# Side-chain replacements in a minibinder against GrdX

An aspartate stood out on one helix of GrdX, a protein from unclassified Bacillota. Set among leucines, a valine and a tyrosine, it placed a negative charge in an otherwise oily stretch of the site covered by a 72-residue helical minibinder.

Target sequence, possibly one domain of the protein: MEQRRRHYIVVTNNPLVAEKWPNEAQLVDGDPGCVFAAVRDLVHRGHRLLTHPLAGSVKPNESPYRSVIVTREPEPRIQPGIQPGAPRSAAPSADPAAAPGASVDLDSLRLIEAALSTLGKLVKTSGLRYARAGGRWLPPEVDQDYRLLDADLMESAVESLNDSRR

Starting binder: DKHEEYFKEVLKELKKNGELEDIVSIYHQLSDSFFFHVLRVVFYQIFGEALGAKAAKVLQKRFKKYIKEEYQ

The predicted pose of the binder on its target:
């Protein structure tokens, strides 16, 4: 049976999120930095952030899991069609690696770059470092707590996005 | 008693950077499951050990009372 696809994707390293949204999730193998890097690549291709990369976590520097929602397709309204005085989103010379013909949303880019910078500082200054085995040294119940928290926040964000049509 | 001391330490941690106020602002939308997991994660971040499920439920009940009393 063919179903209409949602207009967003969920970039995540959380297996519970990938299970819950199998048609929207892009599962990233790695730590939260890997998730943010994948989101940054999508922003350079013209996707916009629909959630803040650091939002929804009580202690973002300590969770091994991140989920970020972006537009599934580059939005046609990202194109400067109505406002010829092209604002921040029409700055094509910022990165020569940007996809040809795509317009990069500079607000999304600023947010994801700031999130990557913040994450790097927190990892360096926190006394809690994850082993390179992806945080498996955490007690299993705490690891499950982090997975469930991230999934619950994503459920709330997805419900808000789905409800916006009303 | 020890449960009240746990409550005070977790409350202090949640008040940092306005995190408690963020939780309260969406409190009616939070499931009991979400709040339970928040409290257990924060306890681990403070004490380095997993809080058992019975103690976590006691802590959650204490927080629900606090939020009702402070943020009616």
């Amino acid at each position: 049976m063919e179903q209409r696809r949602r207009h967003y994707i969920v970039v995540t390293n959380n297996p519970l999120v990938a299970e819950k949204w199998p048609n929207e999730a892009q599962l990233v193998d790695g730590d939260p930095g890997c998730v943010f890097a994948a989101v940054r690549d999508l922003v350079h291709r013209g996707h916009r952030l629909l959630t803040h990369p650091l939002a929804g976590s009580v202690k973002p520097n300590e969770s091994p899991y991140r989920s970020v929602i972006v537009t599934r397709e580059p939005e046609p309204r990202i194109q400067p069609g109505i406002q010829p005085g092209a604002p921040r989103s029409a700055a094509p010379s910022a990165d020569p690696a940007a996809a040809p013909g795509a317009s990069v949303d500079l607000d999304s880019l600023r947010l994801i770059e700031a999130a990557l910078s913040t994450l790097g500082k927190l990892v360096k200054t926190s006394g809690l470092r994850y082993a390179r085995a992806g945080g498996r040294w955490l007690p299993p119940e705490v690891d499950q707590d982090y997975r469930l928290l991230d999934a619950d926040l994503m459920e709330s964000a997805v419900e808000s996005l789905n409800d916006s049509r009303r | 008693d020890k449960h009240e001391e746990y409550f005070k330490e977790v409350l202090k941690e949640l008040k940092k950077n306005g995190e408690l106020e963020d939780i309260v602002s969406i409190y009616h939308q939070l499931s009991d499951s979400f709040f339970f997991h928040v409290l257990r994660v924060v306890f681990y971040q403070i004490f380095g050990e997993a809080l058992g499920a019975k103690a976590a439920k006691v802590l959650q009940k204490r927080f629900k009372k606090y939020i009702k009393e402070e943020y009616q």

The binder's third helix lay against this aspartate, Asp145, and its neighbours. All structures and binding outcomes here were predicted by computer, and none was measured. Each design made one replacement in the baseline, the best binder up to that point.

## Design 1: V41A

Predicted affinity fell sharply with V41A. The binder's Val41, in helix 3, had rested against target Asp145, Tyr146 and Leu149, and the alanine variant had no reliable pose. Removing two methyl groups probably left a gap in the middle of the interface.

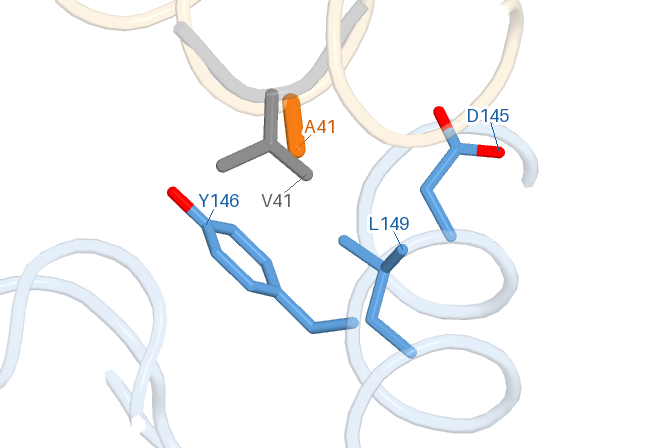
V41A beside target Asp145, Tyr146 and Leu149, with the old side chain gray, the new one orange and target residues blue. Dashes in these pictures mark polar contacts in a single prediction; the text goes by what most predictions agree on, which may be fewer bonds.

## Design 2: F34I

F34I was predicted to strengthen binding and entered the baseline. In helix 3, the binder's Phe34 had touched target Leu149, Asp152 and Leu153, whereas isoleucine touched only Asp152. A smaller hydrophobic group may have let the helix settle more comfortably, though the contacts alone did not explain the gain.

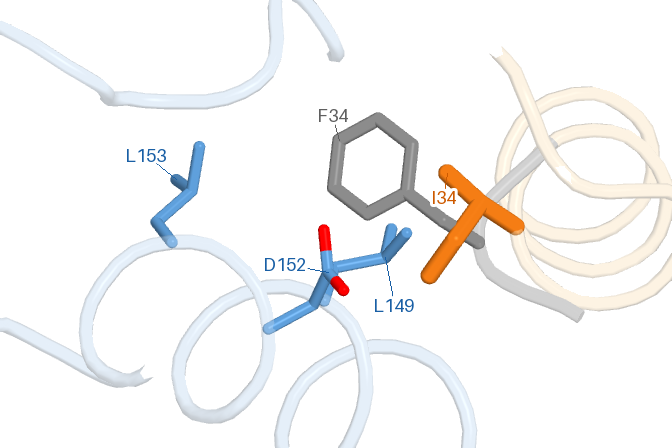
F34I with target Leu149, Asp152 and Leu153.

## Design 3: V41M

The predicted effect of V41M was strongly negative. With methionine in place of the valine that met target Asp145, Tyr146 and Leu149, the binder could not be placed with confidence. Together with alanine, this suggested a snug space suited to valine's short, branched shape.

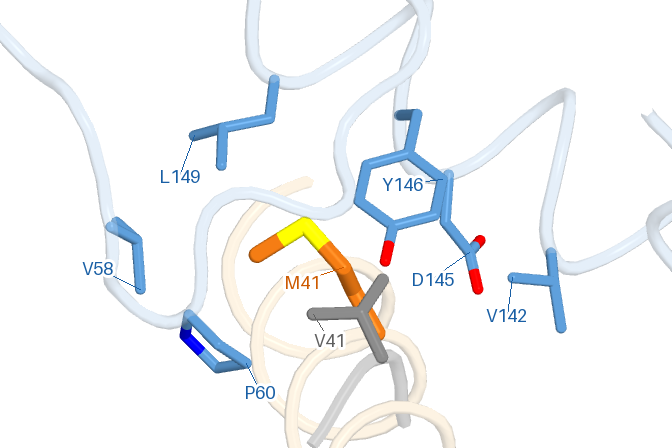
V41M among target Val58, Asp145, Tyr146 and Leu149.

## Design 4: R40W

R40W was far inferior by the score. The binder's Arg40, in helix 3, had lain against target Glu141 and formed a salt bridge with Asp145. Tryptophan yielded no dependable complex, plausibly because a bulky, neutral ring could not complement these acids.

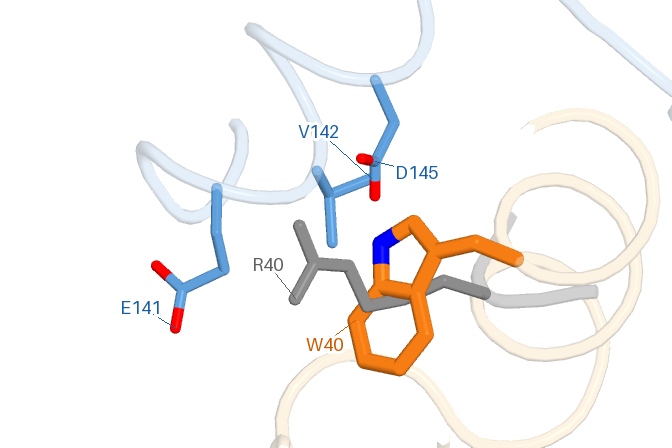
R40W laid onto the earlier pose, near target Glu141, Val142 and Asp145.

## Design 5: Y44I

Y44I was predicted to diminish binding greatly. The binder's Tyr44, late in helix 3, had covered target Tyr130, Leu138, Pro139 and Val142, and the variant's placement was uncertain. Although hydrophobic, isoleucine probably lacked the reach and flat face to span this patch.

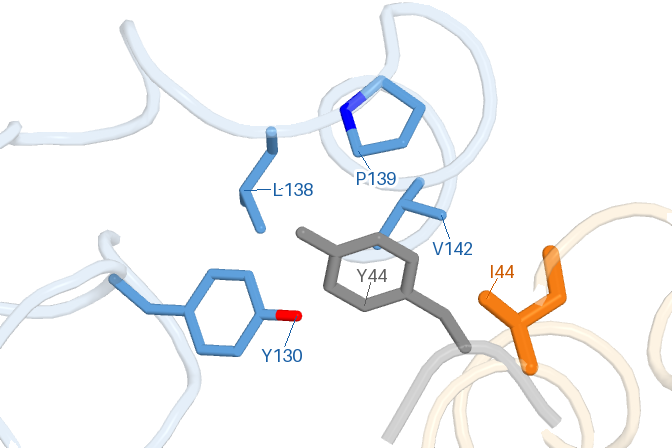
Y44I facing target Tyr130, Leu138, Pro139 and Val142.

## Design 6: Q45R

With Q45R, predicted affinity fell steeply. The binder's Gln45, in helix 3, had made a hydrogen bond to target Tyr146, and no convincing pose emerged with arginine. Longer and charged, arginine may have been unable to reproduce the amide's bonding geometry.

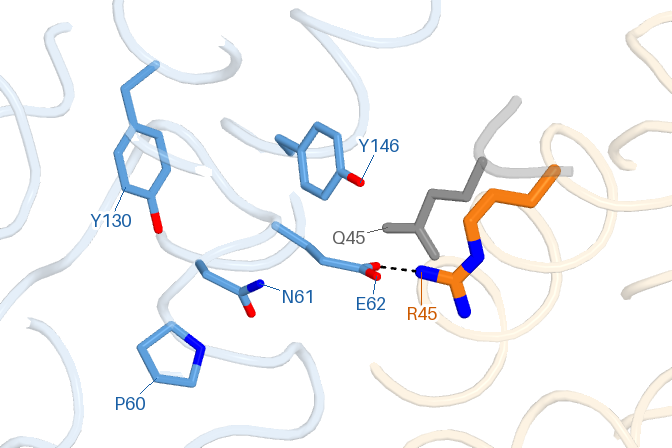
Q45R near target Glu62, Tyr130 and Tyr146.

## Design 7: H37Y

H37Y was predicted to weaken binding severely. In helix 3, the binder's His37 had hydrogen-bonded to target Asp145 while leaning on Leu148 and Leu149. Tyrosine left the complex poorly defined, perhaps because its larger ring carried the hydrogen-bonding group beyond the aspartate.

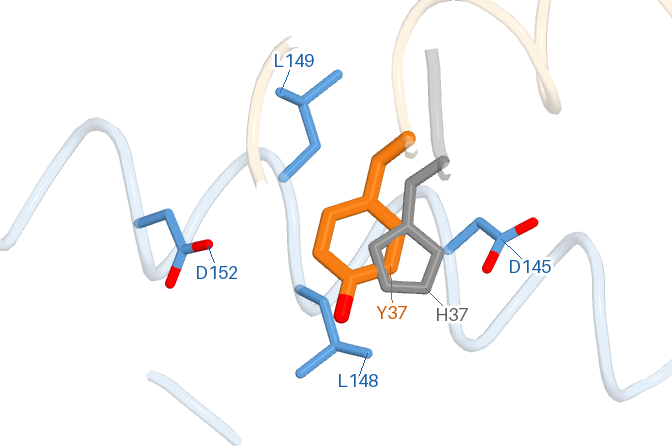
H37Y alongside target Asp145, Leu148, Leu149 and Asp152.

## Design 8: I34Q

I34Q had a large negative predicted effect. Glutamine kept the contact that the binder's Ile34 had made with target Asp152 and even added a hydrogen bond to it. That bond may not have repaid the cost of stripping water from an amide and giving up a hydrophobic side chain.

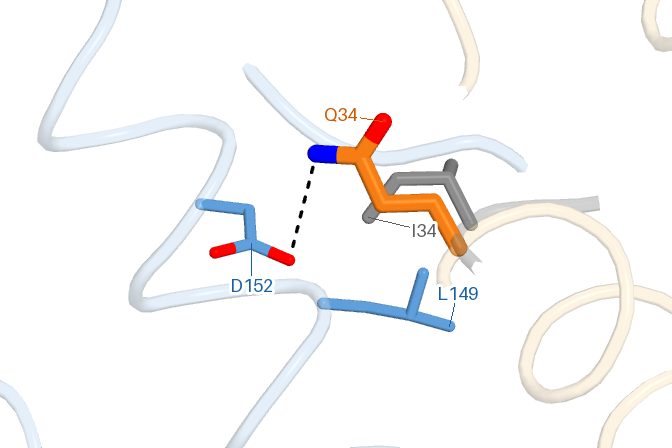
I34Q next to target Leu149 and Asp152.

## Design 9: E13H

Predicted affinity fell a long way with E13H. The binder's Glu13, in helix 1, had formed a salt bridge with target Lys59 at the start but had no consistent partner in the baseline. The histidine variant lacked a trustworthy pose, a result the contacts left unexplained.

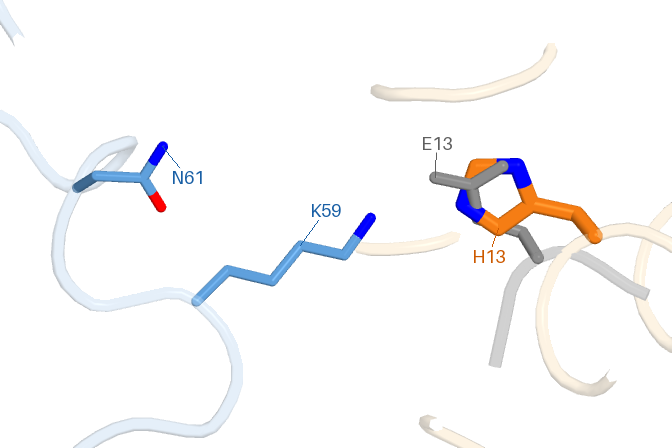
E13H with target Lys59 and Asn61.

## Design 10: I34H

By the score, I34H was much inferior to the baseline. The binder's Ile34 had sat against target Asp152, but histidine gave no settled arrangement. As with glutamine, a polar group seemed to suit this position poorly, despite the acid nearby.

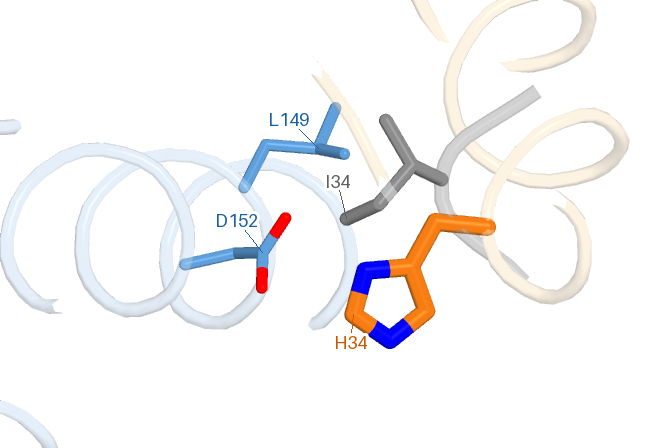
I34H beside target Leu149 and Asp152.

## Design 11: A50F

A50F was predicted to weaken binding substantially. The binder's Ala50, in helix 4, had fitted against target Pro139 and Glu141. No reliable complex was found with phenylalanine, whose ring probably needed more room than this close approach allowed.

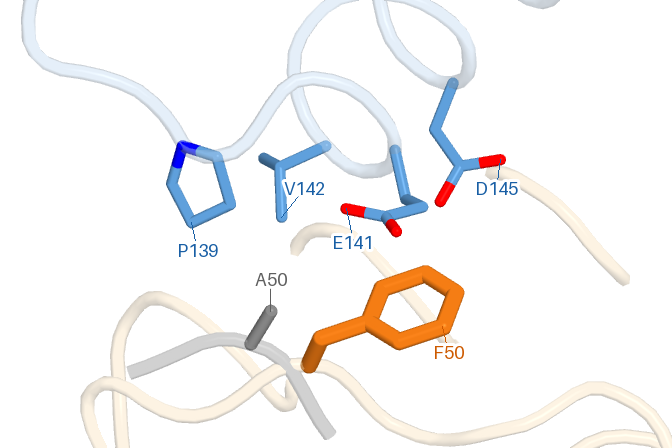
A50F near target Pro139, Glu141, Val142 and Asp145.

## Design 12: H37N

H37N brought a steep fall in predicted affinity. The binder's His37 had engaged target Asp145, Leu148 and Leu149, and asparagine left the pose in doubt. Since both asparagine and tyrosine could donate hydrogen bonds, histidine's particular size and shape appeared to matter too.

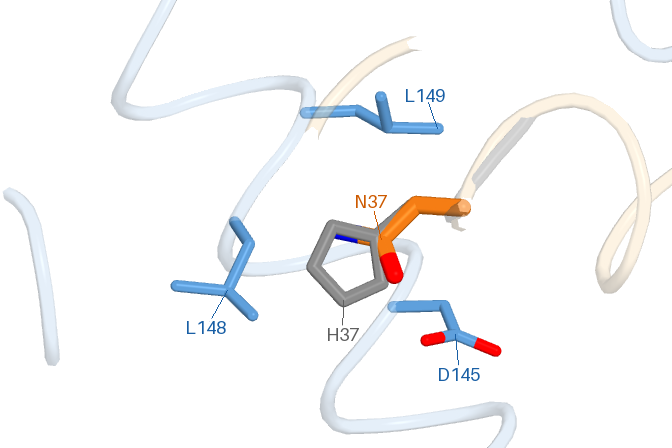
H37N laid onto the earlier pose, with target Asp145, Leu148 and Leu149.

## Design 13: Q45D

For Q45D, the predicted effect was heavily negative. The binder's Gln45 had bonded to target Tyr146, whereas the aspartate variant could not be positioned reliably. The shorter side chain may have failed to reach the tyrosine while bringing negative charge near target Glu62.

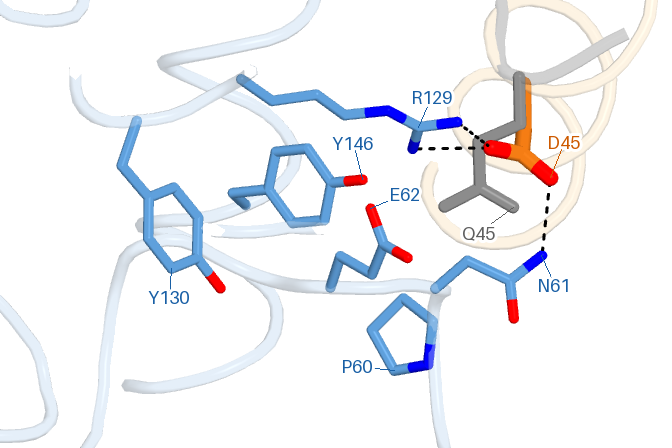
Q45D among target Glu62, Arg129, Tyr130 and Tyr146.

## Design 14: E19R

Predicted affinity rose with E19R, which joined F34I in the baseline. The binder's Glu19, in helix 2, had touched target Lys59. Arginine kept that contact and added a salt bridge to target Glu62, although it lay near the positive charges of Lys59 and Arg129.

The binder also shifted. Its Ile26 met target Val58 and its Leu30 met Leu149 and Leu153, while its His37, Val38 and Val41 parted from Leu149. The gain could have come from the salt bridge, the new packing or both.

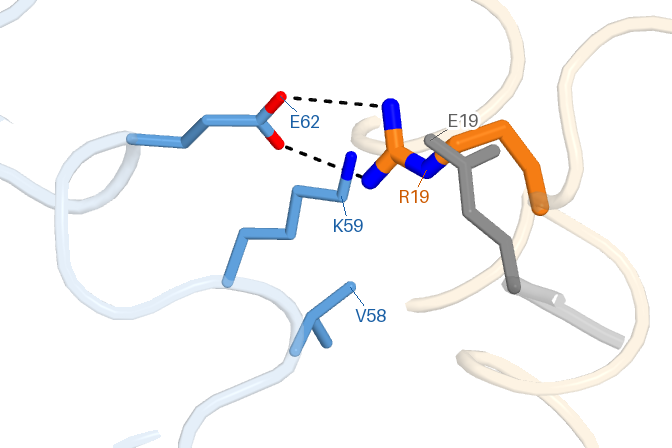
E19R with the old binder laid onto the new pose, near target Val58, Lys59 and Glu62.

## Design 15: Q45L

Q45L was predicted to diminish binding. In this baseline, the binder's Gln45 touched target Glu62 and Arg129 and still hydrogen-bonded to Tyr146. Leucine retained the Glu62 contact and made backbone hydrogen bonds with target Arg129 and Arg132, but these apparently did not offset the lost bond to Tyr146.

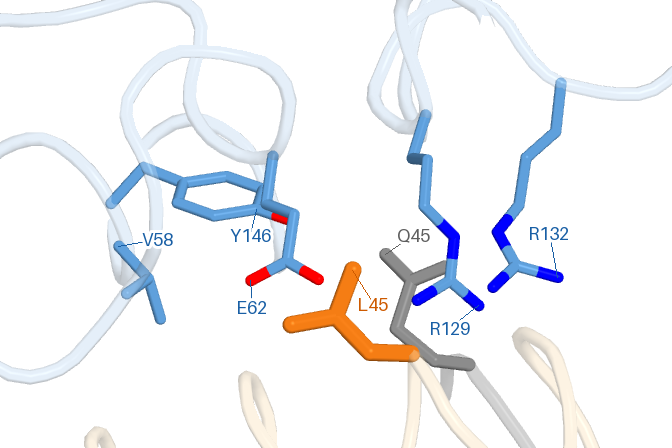
Q45L with target Glu62, Arg129, Arg132 and Tyr146.

## Design 16: R40I

R40I proved far inferior by the score. The binder's Arg40 had by then formed salt bridges with both Glu141 and Asp145 of the target, and isoleucine produced no credible pose. Like tryptophan, it removed a long, positively charged side chain, the likely cause of both losses.

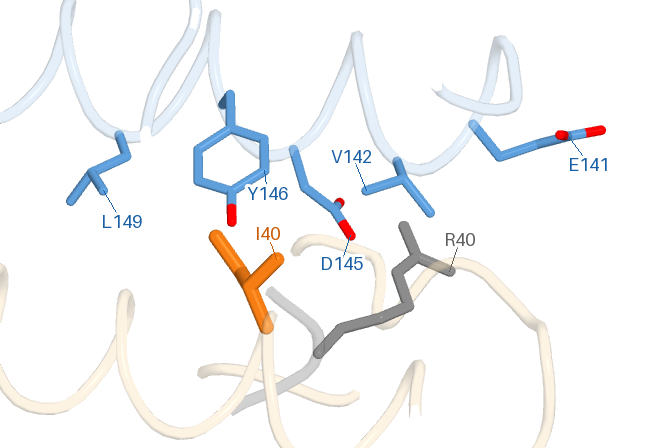
R40I facing target Glu141, Val142 and Asp145.

## Design 17: R19H

The predicted effect of R19H was negative. Histidine touched and hydrogen-bonded to target Lys59 and relieved the crowding of positive charges, but gave up the salt bridge to Glu62. Elsewhere, binder Gln29 reached target Leu153, and binder Val38 regained target Leu149 as Leu30 lost it. Arginine's advantage over both histidine and glutamate thus seemed tied to the bridge and the packing that accompanied it.

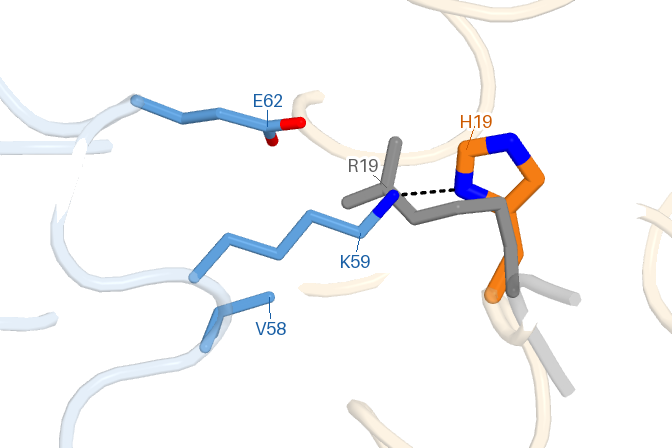
R19H beside target Val58, Lys59 and Glu62.

## Design 18: L30F

L30F was predicted to weaken binding drastically. The binder's Leu30, in the loop before helix 3, had nestled against target Leu149, Asp152 and Leu153. With phenylalanine the binding mode became uncertain, possibly because the rigid ring was too broad for that surface.

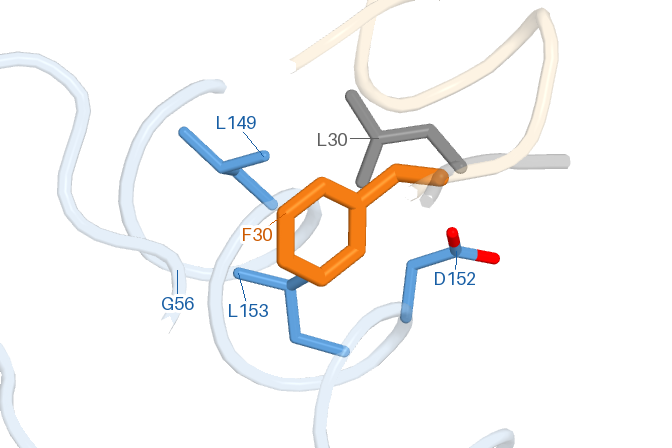
L30F laid onto the earlier pose, near target Gly56, Leu149, Asp152 and Leu153.

## The resulting binder

Design 14, carrying F34I and E19R, was the best overall. It was far superior to the starting binder by the score, and its interface was modelled with confidence.

Final sequence: DKHEEYFKEVLKELKKNGRLEDIVSIYHQLSDSIFFHVLRVVFYQIFGEALGAKAAKVLQKRFKKYIKEEYQ

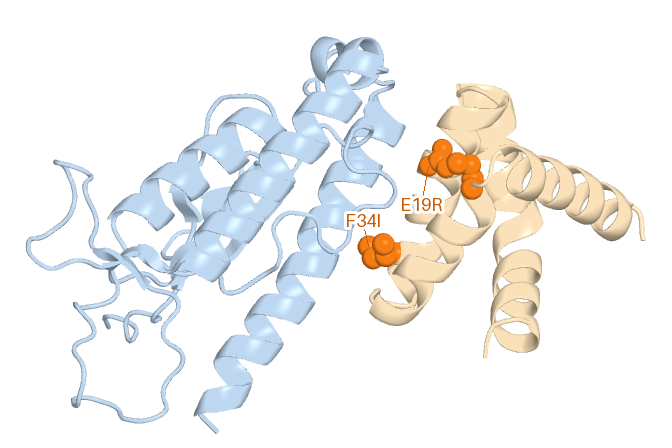
The whole final complex, with the target pale blue, the binder pale orange and the side chains changed by F34I and E19R as orange spheres.

## What GrdX wanted from a binder

The predictions favored an interface carried by the binder's third helix. Around target Asp145, they preferred histidine at position 37 for hydrogen bonding and packing, arginine at 40 for salt bridges, and compact valine at 41. Farther along, aromatic Tyr44 covered target Leu138, Pro139 and Val142, and the neutral amide of Gln45 reached target Tyr146.

Near target Leu149 and Asp152, branched aliphatic side chains did best: leucine at binder position 30 and isoleucine at 34. At 19, the predictions favored an arginine able to reach target Glu62.

They disfavored polar residues at binder position 34, aromatic bulk at 30, 34 or 50, a smaller or longer side chain at 41, and loss of charge at 40. Glu13 was also preferred to histidine, for unclear reasons. New hydrogen bonds alone were a poor guide, since those gained at positions 19, 34 and 45 all came with lower predicted affinity.